User: The target is YALI0D11125p from Yarrowia, or possibly one domain of it: MSFPTTPRINSGLLGDFYGKTVRIIGKVESQDGEIVNLDANGPVKVKSDGSDYVVGHFYEVVGKVEGSDQIVGLTATDFGENINPEQVKKLVGYCQKFPSVFGEA
The starting design is a 78-residue minibinder: SEEEEEAEEEKNRPQFLLIAEHFEILVDKYRRGESVAAVKEAASEMVKDMPLIRSPRFIRHLRRRGLLRDFLRIAGLL

Co-folded model of the target and the binder:
């Protein structure tokens, strides 16, 4: 049985993960065509495959980092409205503080 | 009431599952003897930083997942 080793990050960490696959949990602020604007402790742009996101819902997006503010979305899971963003921020912090536990392949 | 508790649990289920996933990772690493010092430190930090872990609802969730005893042991609470 294997567990995911894809790190959870937020907006401020995108530059550290260029070209890598990451997990981002954020609230959808808007969608403009294929570009979904998430708030994940800061702005993140997701290039979607044309899937519709629900504004105001939290999603976990697995995607490849393509720029300092953008990922290419590979998959997304709708978590609804009831995610505590402060808890998400703490989980991202644990992933960065303890990469041997949460973030290494 | 039971109905109110069940509705609240269902409403918060994605949040609980997200946090429980991190506990599963800690327990798995501990059981495998991998990065044990870091696992114990992370568990201690999570207990300190996440008061939700002490709520009766979350404790019941962890127990249902089979995670509670091992997590408490890792965190030095057992």
How does it sit?

Model: All structures and binding effects here are computed, not measured in a laboratory. The binder uses its first two helices. From helix 1, Q15 lies against target I83, N84 and Q87, H22 hydrogen-bonds to target R8, and H22, I25 and L26 gather around target F102. From helix 2 and the following loop, E41, A42 and E45 cover target F98, while M46, D49 and M50 meet target Y94. This design is our initial template, and each variant is compared with the current template.

User: Label the E24A variant as a predicted gain, loss or neutral for binding.

Model: Neutral, as predicted. Binder E24 in helix 1 rests against target F3, whereas alanine makes no steady contact. That contact seems dispensable, and the template stays.

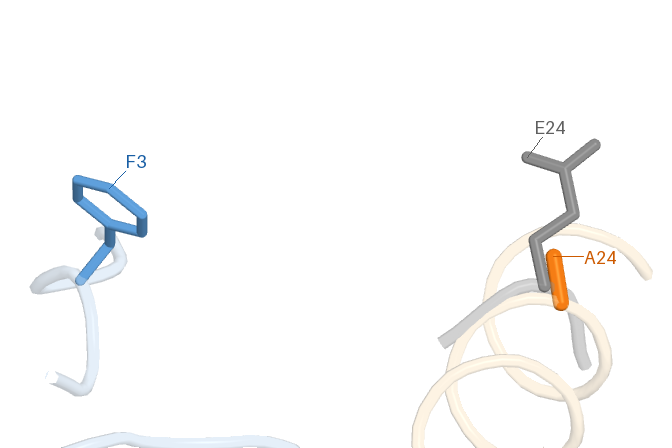
E24A near target F3, with the old side chain gray, the new one orange and target residues blue. The close-ups each come from a single predicted structure, whose polar contacts are dashed; the discussion ignores those that don't recur across predictions.

User: Is L26W bad news for predicted binding?

Model: Yes, predicted binding suffers. Binder L26 in helix 1 touches target F102. Tryptophan keeps that, adds target V101 and hydrogen-bonds to its backbone. However, binder I25 loses both residues and binder A42 loses F102, so the large ring probably crowds out its neighbors. Leucine stays.

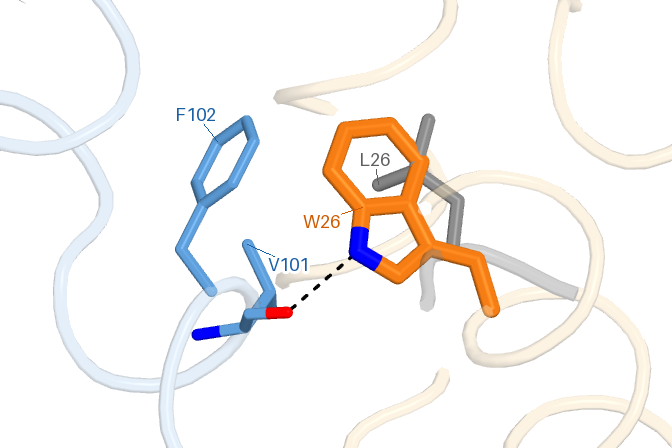
L26W with target V101 and F102.

User: Would one expect D28W with A42E to bind less well than the template?

Model: Yes, far weaker binding is expected, and the variant cannot be placed reliably on the target. In the template, D28 in helix 1 only grazes target F3, while A42 in helix 2 nestles against target F98 and F102. Burying a charge among those rings would plausibly be costly, but either substitution could be responsible. Neither is kept.

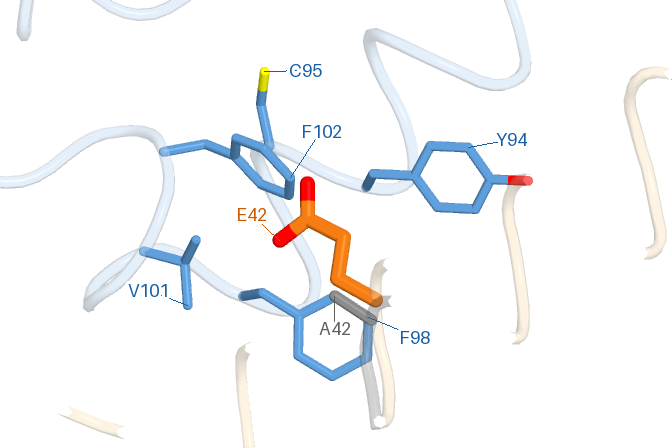
A42E laid onto the earlier design's pose, with target Y94, C95, F98, V101 and F102.

User: Would E45R be a stronger or weaker candidate?

Model: Neither; it is predicted to be about equivalent. Binder E45 in helix 2 forms a salt bridge with target K97 and leans on target F98. Arginine puts like charges together, yet lies along both residues. The salt bridge therefore seems to matter little, perhaps because water screens it. The template is unchanged.

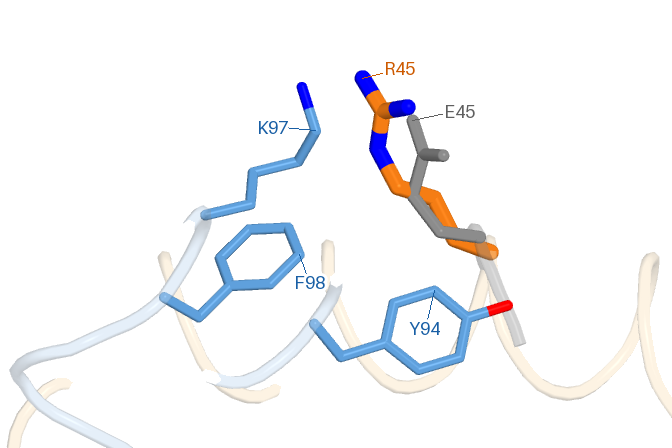
E45R with target Y94, K97 and F98.

User: Classify Q15Y as affinity-enhancing, affinity-reducing or neutral in the predictions.

Model: Neutral in the predictions. Binder Q15 in helix 1 touches target I83, N84 and Q87 and hydrogen-bonds to the N84 backbone. Tyrosine retains only I83, which suggests that the hydrogen bond is not essential. The template keeps glutamine.

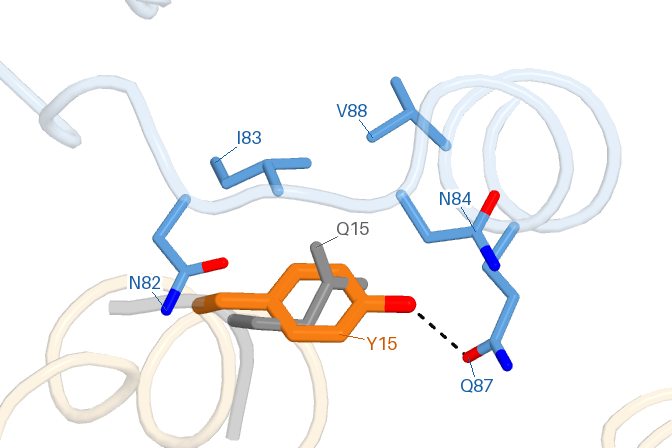
Q15Y with target N82, I83, N84, Q87 and V88.

User: Tighter or looser predicted binding after Q15V with A42V?

Model: Looser, by prediction. Binder V15 keeps only target I83 from glutamine's contacts, while V42 adds target Y94 to alanine's F98 and F102. Binder I25 loses target V101, and binder E45 loses F98. Valine branches close to the backbone and suits helices less well, which might matter at either position, but the effects cannot be separated. Both are dropped.

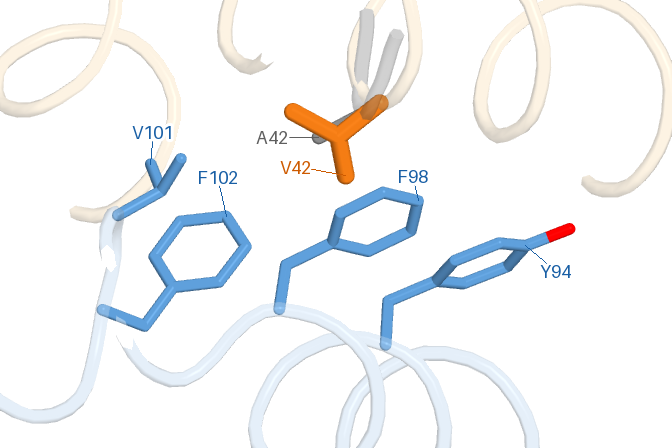
A42V with target Y94, F98, V101 and F102.

User: Gain, loss or neutral for L18G with E41Q?

Model: A predicted loss. Binder L18 in helix 1 lies against I25 in a target strand; glycine gives that up and merely brushes target R8. Binder Q41 in helix 2 touches target F98 just as glutamate does. Glycine is the likelier cause, since it removes a hydrophobic contact and tends to loosen helices, though it is not tested alone. The template stays.

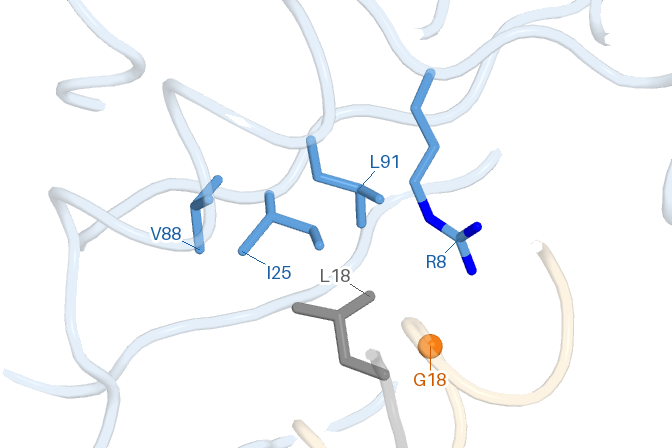
L18G with target R8, I25, V88 and L91.

User: Does E41W spell trouble for binding in the model?

Model: No, predicted binding is about the same. Tryptophan at binder position 41 rests on target F98 as glutamate does, with no other contact changing. An aromatic partner for that ring seems to offer no advantage here, and it is not adopted.

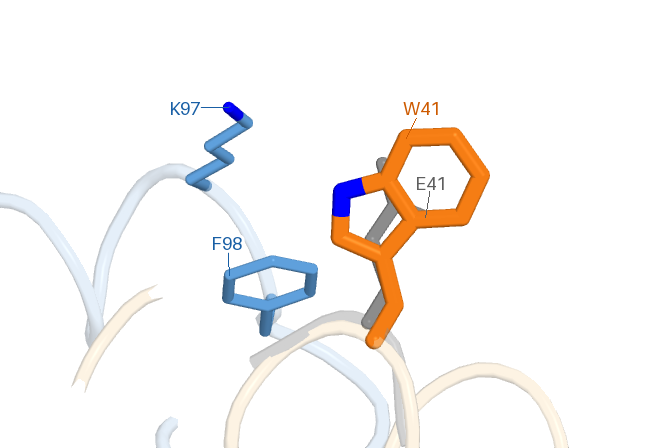
E41W with target K97 and F98.

User: Should we anticipate weaker binding from Q15R with E41I?

Model: Yes, weaker binding is anticipated. Binder R15 touches target N82 and I83, giving up N84, Q87 and the backbone hydrogen bond. Binder I41 keeps target F98. Tyrosine at 15 sheds the same contacts without a penalty, so their loss alone does not explain this result. The new charge or the branched isoleucine could contribute, and neither is retained.

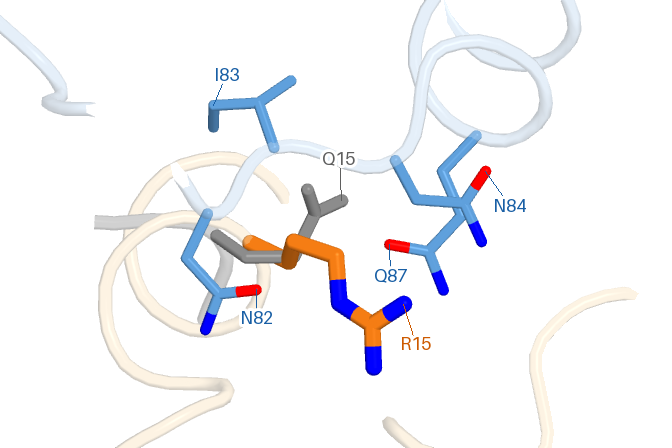
Q15R with target N82, I83, N84 and Q87.

User: Does A42L make a stronger or a weaker candidate?

Model: Neither; the prediction is about level. Leucine at binder position 42 adds target Y94 and V101 to F98 and F102. Meanwhile binder I25 and V39 lose target V101, and binder L26 loses F102. The site accepts a larger hydrophobic group, but apparently at its neighbors' expense. Alanine stays.

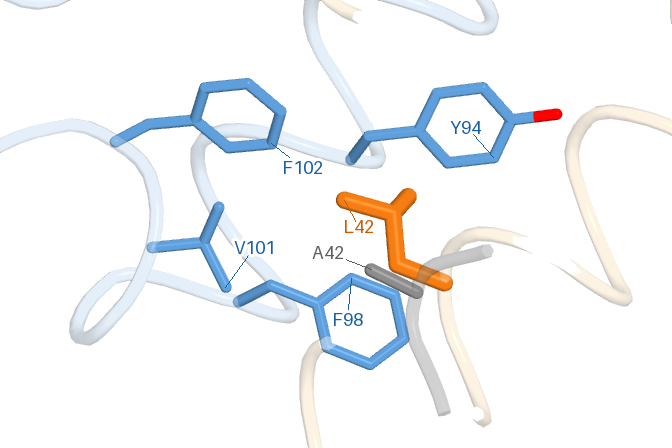
A42L with target Y94, F98, V101 and F102.

User: How would you classify the predicted effect of Q15M on affinity?

Model: Affinity-enhancing, as modelled. Methionine at binder position 15 keeps target I83 and Q87 while giving up N84 and its hydrogen bond. Nearby, binder L17 reaches target F79, the backbone of binder L18 hydrogen-bonds to target R8, and binder I19 meets target L91. A flexible, unbranched, nonpolar chain may let helix 1 settle more closely than the other residues tried here. This variant becomes the template.

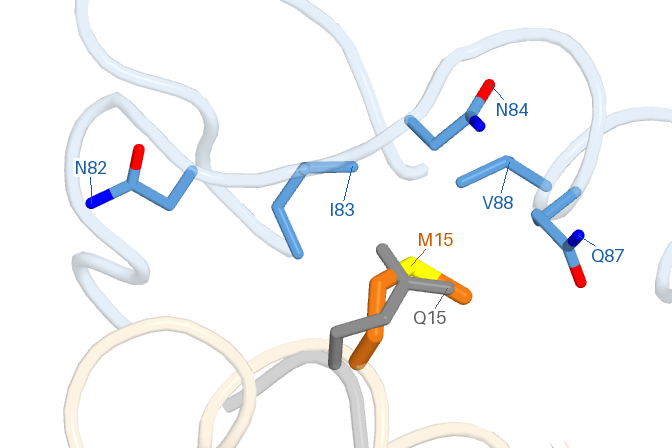
Q15M with target N82, I83, N84, Q87 and V88.

User: Tighter or looser after V47K?

Model: Looser, according to the prediction. Neither valine nor lysine at binder position 47, in helix 2, steadily touches the target. Yet the contacts just gained by binder L17, L18 and I19 disappear. The effect is presumably indirect, perhaps through how the binder's helices fit together. Valine stays.

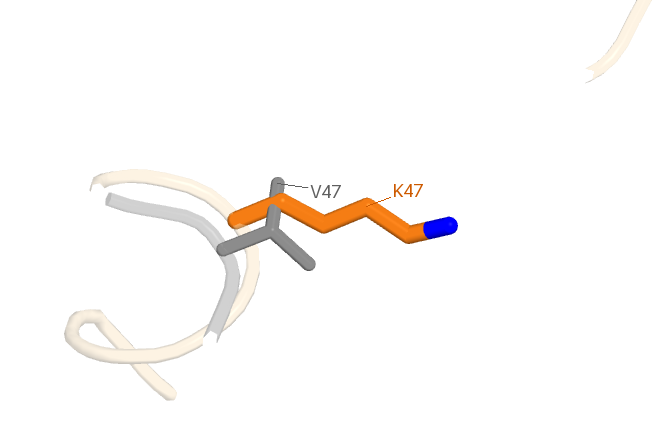
V47K, with no target residue close enough to draw.

User: Label H22E with E34S as gain, loss or neutral.

Model: A predicted gain. Binder H22 in helix 1 hydrogen-bonds to target R8 and touches target L91 and F102. Glutamate keeps F102 and forms salt bridges with target R8 and R23, although the bond from binder L18 to R8 is lost. Binder position 34, in a loop, has no steady target contact before or after. An acid facing the arginines is the natural explanation, but the substitutions are not tested separately. Both enter the template.

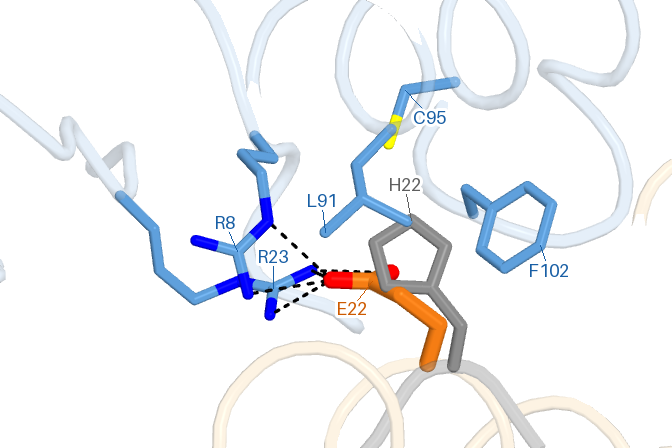
H22E with target R8, R23, L91, C95 and F102.

User: Is L62F bad news for binding, going by the predictions?

Model: No, good news: predicted binding rises. Binder position 62, in helix 3, makes no steady target contact with either side chain. Elsewhere, binder M15 gains target N84 and V88, and binder L26 gains target V101. Binder E21 is no longer close to the like-charged target E60, though binder E22 loses its bridge to target R23. Phenylalanine may adjust the binder's core and so reposition helix 1. It joins the template.

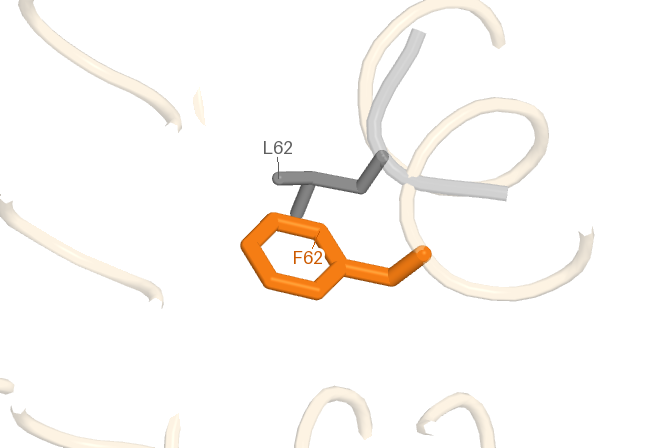
L62F, with no target residue near enough to show.

User: Would one expect I19W with L52P to bind less well than the template?

Model: Yes, weaker binding is expected. Binder I19 in helix 1 touches target L91; tryptophan extends across target Q87, K90, L91 and Y94 and hydrogen-bonds to Q87. In the binder's loop, proline loses the faint contact of L52 with target Q87. Binder M50 also loses target Q87 and Y94, so the ring may displace it, or proline may reshape the loop. Neither is kept.

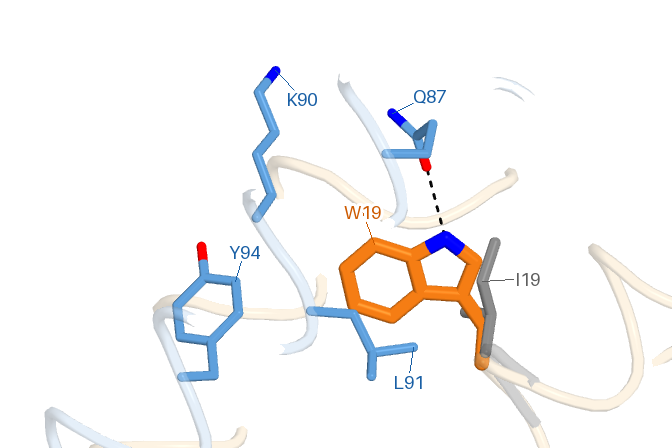
I19W with target Q87, K90, L91 and Y94.

User: Is I19W with S55F a stronger or weaker candidate?

Model: Much weaker, the prediction suggests. Binder W19 again keeps target L91 and adds a hydrogen bond to target Q87, while loop position 55 of the binder has no steady target contact as serine or phenylalanine. Binder M15 loses target V88, binder M50 loses Q87, and binder E21 again approaches target E60. These shifts do not clearly explain so large a drop, or which substitution causes it. The template stands.

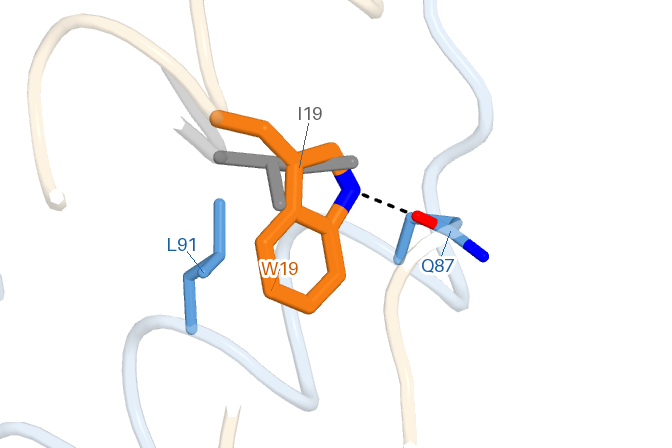
I19W with target Q87 and L91.

User: Classify L52P alone by its predicted effect on affinity.

Model: Affinity-reducing, as predicted. Binder L52 only brushes target Q87, and proline has no steady contact. So small a change at the interface points instead to an effect on the loop's shape or packing. Proline could thus account for the loss in its pairing with I19W, leaving tryptophan's own effect uncertain. Leucine stays.

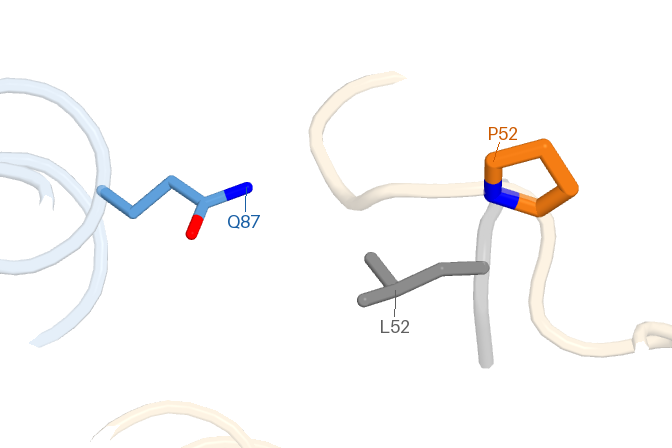
L52P with target Q87.

User: Which design is best overall?

Model: The template carrying Q15M, H22E, E34S and L62F: SEEEEEAEEEKNRPMFLLIAEEFEILVDKYRRGSSVAAVKEAASEMVKDMPLIRSPRFIRHFRRRGLLRDFLRIAGLL
It is predicted to bind far better than the starting design, with a confidently modelled interface.

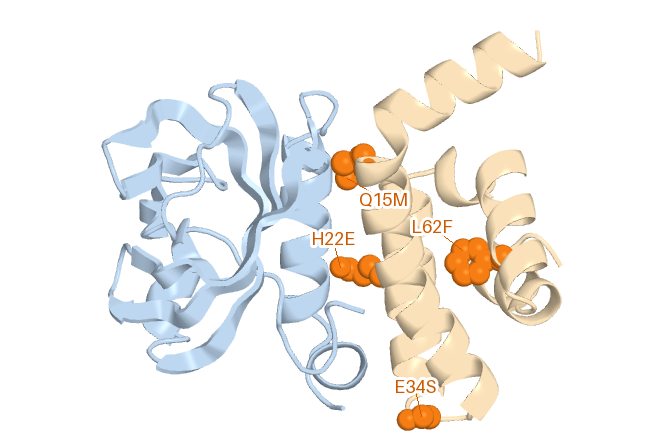
The final complex, with the target pale blue, the binder pale orange and the side chains that differ from the start as orange spheres.

User: What does this target want from a binder?

Model: The predictions favor a close, largely hydrophobic fit. In binder helix 1, they favor flexible methionine at 15 against target I83, N84, Q87 and V88. Aliphatic side chains at 18, 19, 25 and 26 cover target I25, F79, L91, V101 and F102. Glutamate at binder position 22, adopted together with S34, lies against target L91 and F102; its salt bridges to the arginines do not persist in the final model.

From binder helix 2 and the next loop, alanine at 42 suffices against target F98, while M46, D49 and M50 surround target Y94. Binder positions 24, 41 and 45 tolerate the very different side chains tried singly. Away from the interface, the predictions favor phenylalanine at 62 and keeping V47 and L52.

They disfavor tryptophan at binder position 26, lysine at 47 and proline at 52. Glycine at 18, tryptophan at 19 and glutamate at 42 are also suspect, though only from paired substitutions. Extra bulk at this interface tends to take contacts from neighboring residues, so the predictions favor side chains that leave the whole surface room to fit.